# Mutating a minibinder against an AraC effector-binding domain

Our target is an AraC effector-binding domain-containing protein from Flavobacterium.

Target sequence: MTATITTLAEKKVIGIPMEMSYADYKARELWQHFMPRRNEVQDRVGTDYFSIEVFSASYWDQFNPTATFQKWAAVTVPHFDTIPAGMQSLVIPAGLYAVFIYKGDENGAPAFFEAIFTSWLPSSLYILDNRPHFEILGDKYKRGDTNSEEEVWIPIQLK

Starting binder: SILEETEKAVKRLQKKLKKLEKAAKKSKNFEVKSYNAEILNGRVFFFLKYKENGKFSFMLAIFPVDEKAPKRIKRLEKYVEKLIKEAEKG

The two are predicted to dock like this:
Amino acid sequence: MTATITTLAEKKVIGIPMEMSYADYKARELWQHFMPRRNEVQDRVGTDYFSIEVFSASYWDQFNPTATFQKWAAVTVPHFDTIPAGMQSLVIPAGLYAVFIYKGDENGAPAFFEAIFTSWLPSSLYILDNRPHFEILGDKYKRGDTNSEEEVWIPIQLK
Amino acid sequence: SILEETEKAVKRLQKKLKKLEKAAKKSKNFEVKSYNAEILNGRVFFFLKYKENGKFSFMLAIFPVDEKAPKRIKRLEKYVEKLIKEAEKG
Repeated sequence: MTATITTLAEKKVIGIPMEMSYADYKARELWQHFMPRRNEVQDRVGTDYFSIEVFSASYWDQFNPTATFQKWAAVTVPHFDTIPAGMQSLVIPAGLYAVFIYKGDENGAPAFFEAIFTSWLPSSLYILDNRPHFEILGDKYKRGDTNSEEEVWIPIQLK
Repeated sequence: SILEETEKAVKRLQKKLKKLEKAAKKSKNFEVKSYNAEILNGRVFFFLKYKENGKFSFMLAIFPVDEKAPKRIKRLEKYVEKLIKEAEKG
């Protein structure tokens, strides 16, 4: 498993947040709400979708599968000039990331995520930084397709 | 059943985590901060946060209870066993 270590400038996104947990994971519901409304974000930059996880500062102190985090379905914008009714804005701070390319469908994702967090990250020079986690869903993303590709962005800092 | 096999595997993982916690209490270079291993809502959850040589790390795995789950849990046991050996070196 190979990570690309890179710095990302600040990103501004507009989208829909939803509270959920890993024990009650509602990502399908969230995307079903967001996708019909995606064109309401008229100053959108590019065509990628951002799947974002926002955790509290203490979330990783003691993992509880029923503890909630904020999941976002969103697109990037240059500025927060107009926010559609029922949508919200979020700033992804600039910083250092480990970037992974996941190729596969939902069935392969647990093994890929496991490899990041049980093998790559513990043996790396890095620890998590308290910034949003996200996946970039570009032109190669195909939900339910074993040939689907997405970028997994993990916020990191030096140990 | 798959569930029964997975429950037995999770119990073995929990025992291994407890062994790691005991080894860490005797170690100068390893500390267990928190851990969890459980089945909830048809999924296996594994978490271990630890400090090694003054630096924090954690491990996380989340996967469905399916025919592959016992084998995945065995892989997690091997990761924990490696950490037990590291803790025992200090």

Nothing here is measured: the interfaces are predicted structures, and every change in binding is a computational model's estimate.

## Trial 1: Phe45Met

We begin with Phe45Met, in the binder's second strand, and the predicted effect is strongly negative. Phe45 nestles against the target's Tyr22, Ala23, Phe63 and Pro65, bridging two loops. With methionine, the model cannot place the binder reliably, so we have no new contacts to inspect. A broad, rigid ring probably spans those loops better than a flexible chain. We keep Phe45.

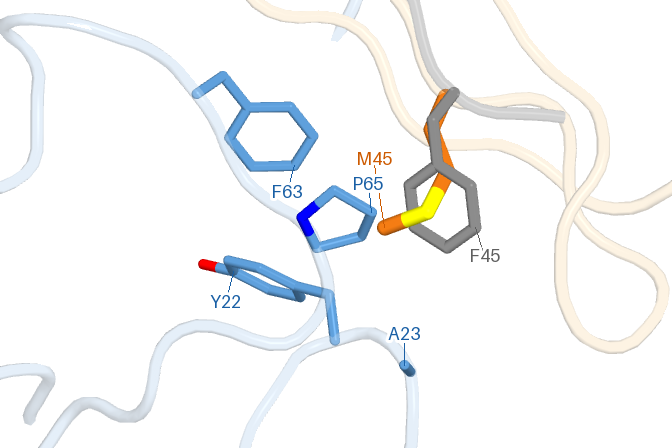
Phe45Met, with the old side chain in gray, the new one in orange, and target Tyr22, Ala23, Phe63 and Pro65 in blue. Dashes in these pictures mark polar contacts in a single prediction; only those that persist from model to model count as bonds in the text.

## Trial 2: Leu40Tyr

Next comes Leu40Tyr, in the first strand, which the calculation strongly disfavors. Leucine rests against target Ala23 and Pro65, while tyrosine keeps Ala23 but trades Pro65 for Thr66. The larger, more polar ring may fit poorly between these loops. The starting design remains the running best.

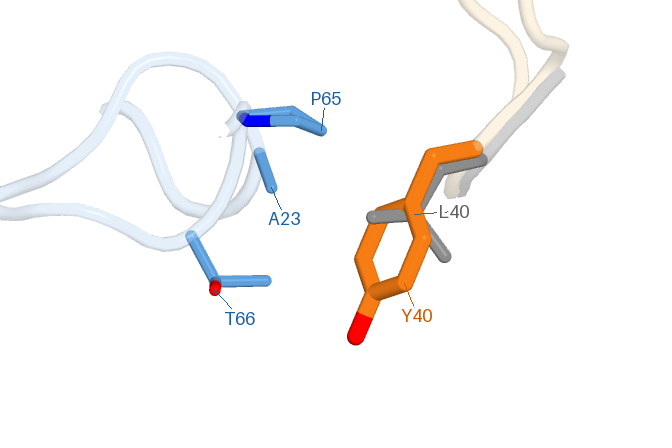
Leu40Tyr beside target Ala23, Pro65 and Thr66.

## Trial 3: Asn41Val

Asn41Val, in the adjoining binder loop, is predicted to diminish binding. Asparagine hydrogen-bonds to the backbone of target Ala23. Valine can only lean against that residue, and binder Leu40 loses its own contact with it. Valine branches close to the backbone and may sit awkwardly in this loop, so we cannot simply blame the missing bond. Asn41 stays.

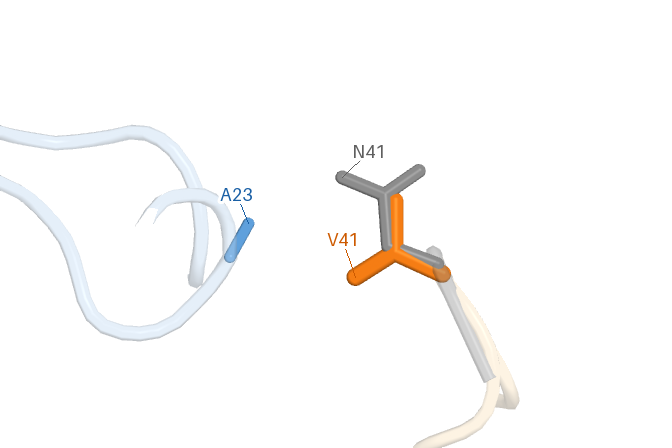
Asn41Val next to target Ala23.

## Trial 4: Asn36Leu

Back in the first strand, Asn36Leu has a positive predicted effect. We give up a hydrogen bond to the backbone of target Phe63 and gain packing against target Pro65, while binder Glu38 and Leu40 loosen their hold on that proline. Its nonpolar ring plausibly suits a leucine neighbor well enough to repay those losses. This becomes the running best.

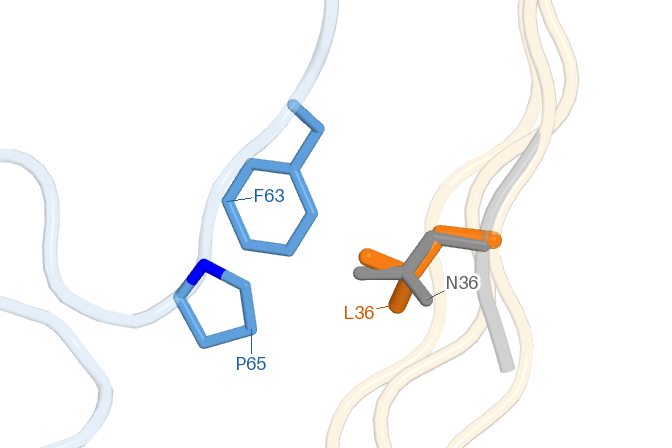
Asn36Leu with target Phe63 and Pro65.

## Trial 5: Phe56Ala

Now take Phe56Ala, in the third strand: predicted binding is essentially unchanged. Both side chains only graze target Ile127 and Lys159, which suggests that the ring, for all its size, contributes little to the interface. We do not carry the mutation forward.

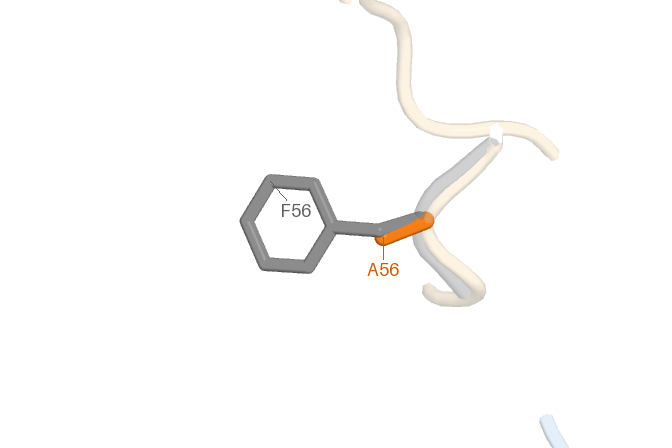
Phe56Ala, with no target residue near enough to be drawn.

## Trial 6: Phe47Lys and Tyr79Phe

Phe47Lys in the second strand and Tyr79Phe in the second helix are, together, heavily disfavored by the calculation. In the running best, Phe47 lies against target Trp60 and Phe63, and Tyr79 against target Thr118. The mutant yields no trustworthy model of the complex. Putting a charge against aromatic rings, where it may lose its surrounding water, is a likely culprit, but this trial cannot separate the mutations. We keep neither.

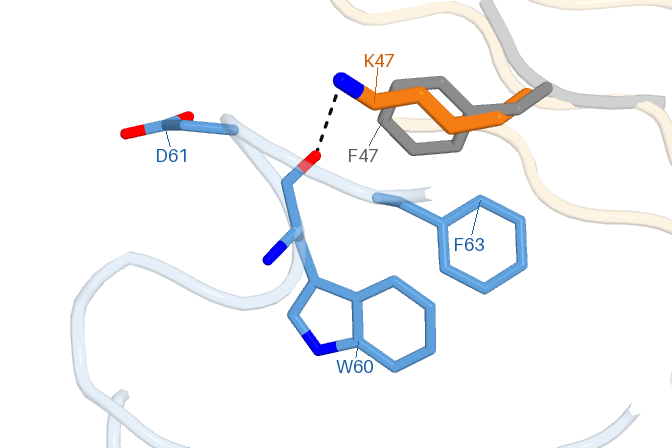
Phe47Lys near target Trp60, Asp61 and Phe63.

## Trial 7: Phe47Val

What about Phe47Val on its own? It is predicted to diminish binding sharply. Valine still reaches target Phe63 but loses target Trp60. Binder Ser34 and Leu60 also stop packing against target Gln62 and Phe63, respectively, and new contacts from binder Leu36, Glu38 and Leu40 do not compensate. Being hydrophobic is apparently not enough here, and Phe47 stays.

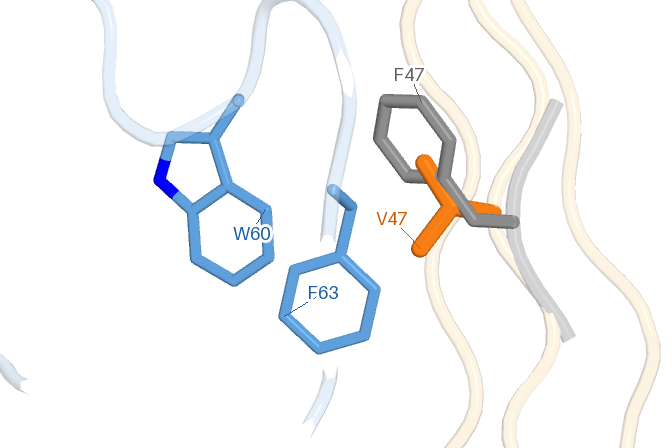
Phe47Val facing target Trp60 and Phe63.

## Trial 8: Leu60Phe and Gly90Lys

We pair Leu60Phe, in the third strand, with Gly90Lys, at the binder's very end, and the predicted effect is neutral. Like leucine, phenylalanine contacts target Trp60, Phe63 and Phe117, and its backbone hydrogen-bonds to that of Phe117. It also reaches target Tyr22, while binder position 90 has no lasting contact in either form. So extra contacts need not bring a predicted gain, and the running best stands.

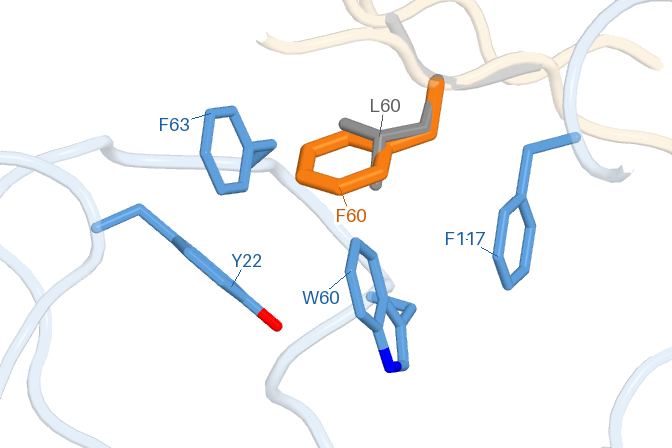
Leu60Phe among target Tyr22, Trp60, Phe63 and Phe117.

## Trial 9: Phe58Met

Phe58Met, also in the third strand, is predicted to boost binding. Methionine meets the same target residues as the ring: Trp60, Phe117 and Leu128. Elsewhere, binder Arg72 gains a salt bridge to target Glu114. The unchanged partners explain little, but a slimmer, more flexible chain may settle among them more easily. We carry Met58 forward alongside Leu36.

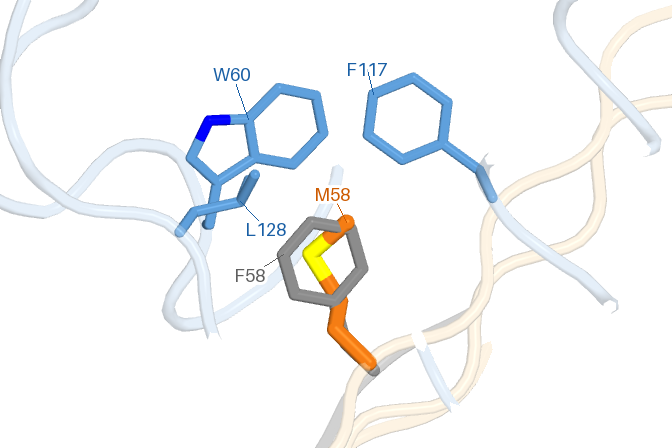
Phe58Met with target Trp60, Phe117 and Leu128.

## Trial 10: Arg43Lys and Tyr79Leu

Combine Arg43Lys in the second strand with Tyr79Leu in the second helix, and the calculation favors the result. Arginine hydrogen-bonds to the backbones of target Tyr22 and Ala23, whereas lysine bonds only to Tyr22. Binder position 79 now just brushes target Thr118, with either side chain, and the salt bridge from binder Arg72 disappears. These contacts do not explain the gain, and we cannot credit either mutation alone. Both join the running best.

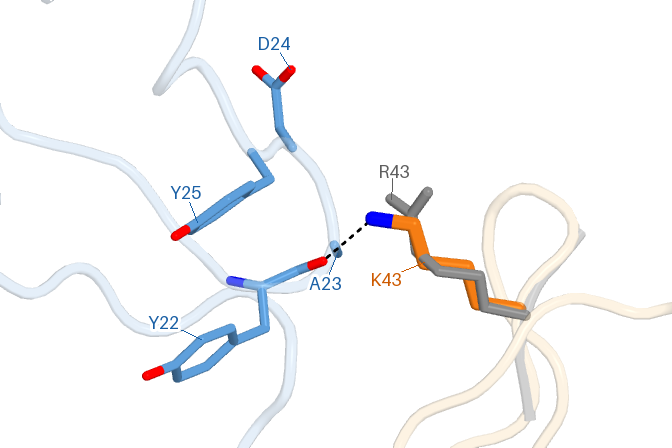
Arg43Lys alongside target Tyr22, Ala23, Asp24 and Tyr25.

## Trial 11: Asn41Met and Lys43Glu

With Asn41Met and Lys43Glu, in the loop and the second strand, predicted binding hardly moves. The hydrogen bonds to the backbones of target Ala23 and Tyr22 both vanish: methionine skims Ala23, and glutamate finds no stable partner. Unless the mutations offset each other, those bonds seem dispensable, which points toward shape as valine's earlier problem at binder position 41. We retain Asn41 and Lys43.

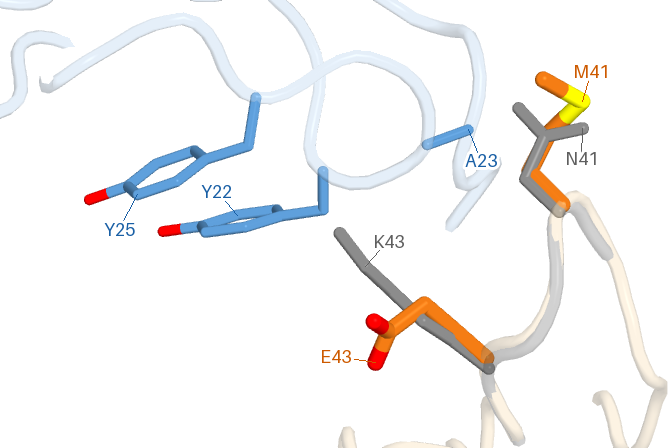
Asn41Met and Lys43Glu near target Tyr22, Ala23 and Tyr25.

## Trial 12: Phe47Ile

For Phe47Ile, in the second strand, the predicted effect is negative. Isoleucine reaches both target Trp60 and Phe63, and binder Lys49 gains packing against that tryptophan and a hydrogen bond to its backbone. But as with valine, binder Ser34 and Leu60 lose their packing against target Gln62 and Phe63. A flat ring probably matches the target's aromatics better and supports the neighboring contacts. We keep Phe47.

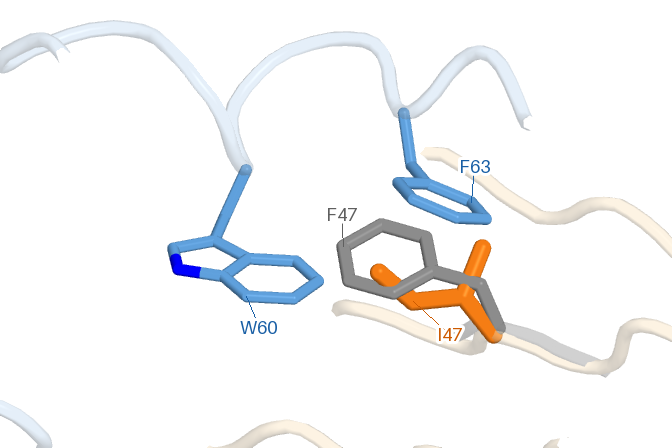
Phe47Ile beside target Trp60 and Phe63.

## Trial 13: Met58Gln

Met58Gln, in the third strand, is neither favored nor disfavored. Methionine's packing against target Trp60, Phe117 and Leu128 gives way to glancing contacts with those residues and target Pro122. Glutamine is polar but similarly slender and flexible, so avoiding a bulky ring may matter more here than tight hydrophobic packing. Met58 remains.

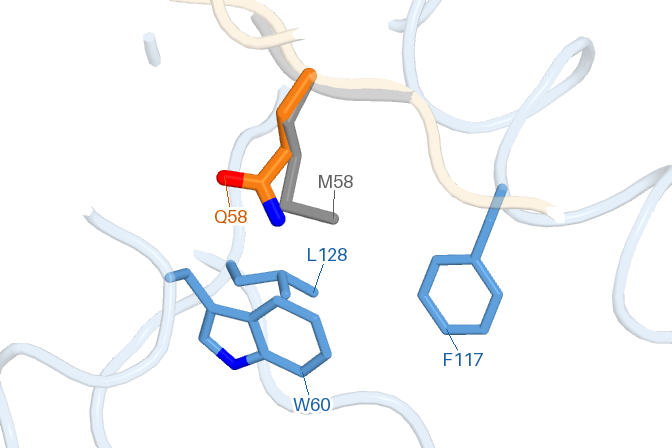
Met58Gln with target Trp60, Phe117 and Leu128.

## Trial 14: Met59Leu

One residue along, Met59Leu leaves predicted binding about where it is. Both side chains lie against Thr118 and Pro122 on a helical part of the target, and binder Pro64 picks up a contact with target Pro110. Either medium-sized hydrophobic residue seems to serve, and we stay with Met59.

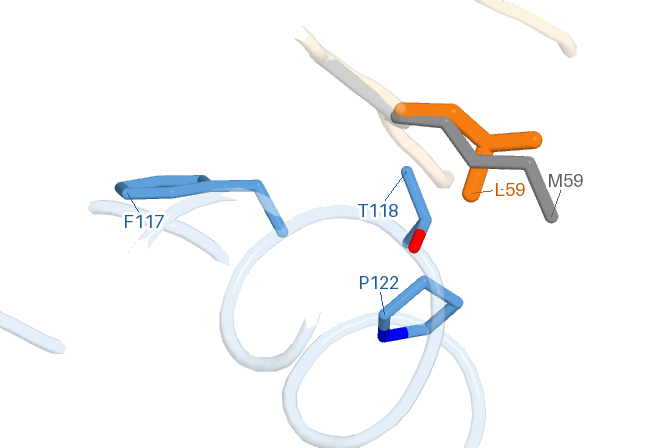
Met59Leu beside target Phe117, Thr118 and Pro122.

## Trial 15: Glu38Val and Leu60Trp

Glu38Val in the first strand and Leu60Trp in the third together have no appreciable predicted effect. Binder position 38 only grazes target Pro65 either way. The new tryptophan keeps leucine's contacts with target Trp60, Phe63 and Phe117, including the backbone hydrogen bond, and adds target Tyr22. Other packing appears too, but binder Ser34 loses its hydrogen bond to target Asp61. Gains and losses may cancel, and we adopt neither mutation.

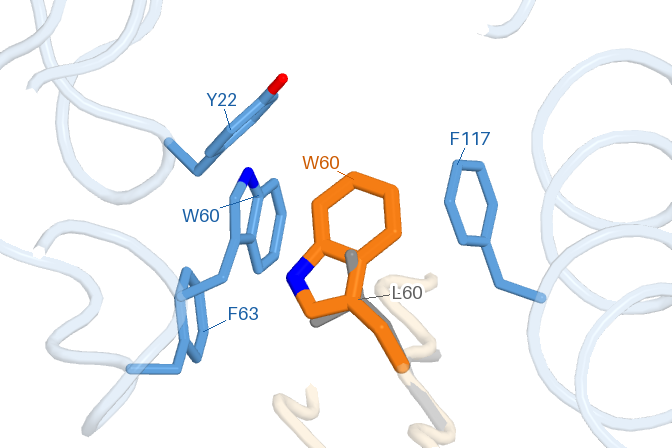
The binder's Leu60Trp among target Tyr22, Trp60, Phe63 and Phe117.

## What this target wants from a binder

The overall best carries Asn36Leu, Arg43Lys, Phe58Met and Tyr79Leu. Its interface is modelled with confidence, and the calculation strongly favors it over the start.

Final binder: SILEETEKAVKRLQKKLKKLEKAAKKSKNFEVKSYLAEILNGKVFFFLKYKENGKFSMMLAIFPVDEKAPKRIKRLEKLVEKLIKEAEKG

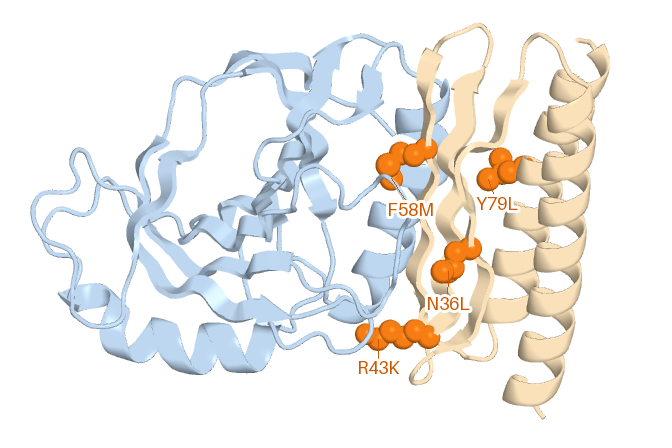
The whole final complex, with the target in pale blue, the binder in pale orange, and side chains that differ from the start as orange spheres.

So what should you take away? The predictions favor binder strands that present nonpolar side chains to the target's Tyr22, Trp60, Phe63, Pro65 and Phe117. Above all, they favor phenylalanine at binder positions 45 and 47. Around those rings, they prefer leucine at 36 and 40 and a slender, flexible residue such as methionine at 58. Binder Lys43 and Leu79 are favored as a pair.

The model is more tolerant elsewhere on the binder. It accepts alanine at 56, leucine at 59 and, in the combinations tried, aromatic rings at 60, where the backbone bond to target Phe117 persists.

What the predictions tell us to avoid is methionine at binder position 45, smaller aliphatic residues and probably charge at 47, tyrosine at 40, and valine at 41.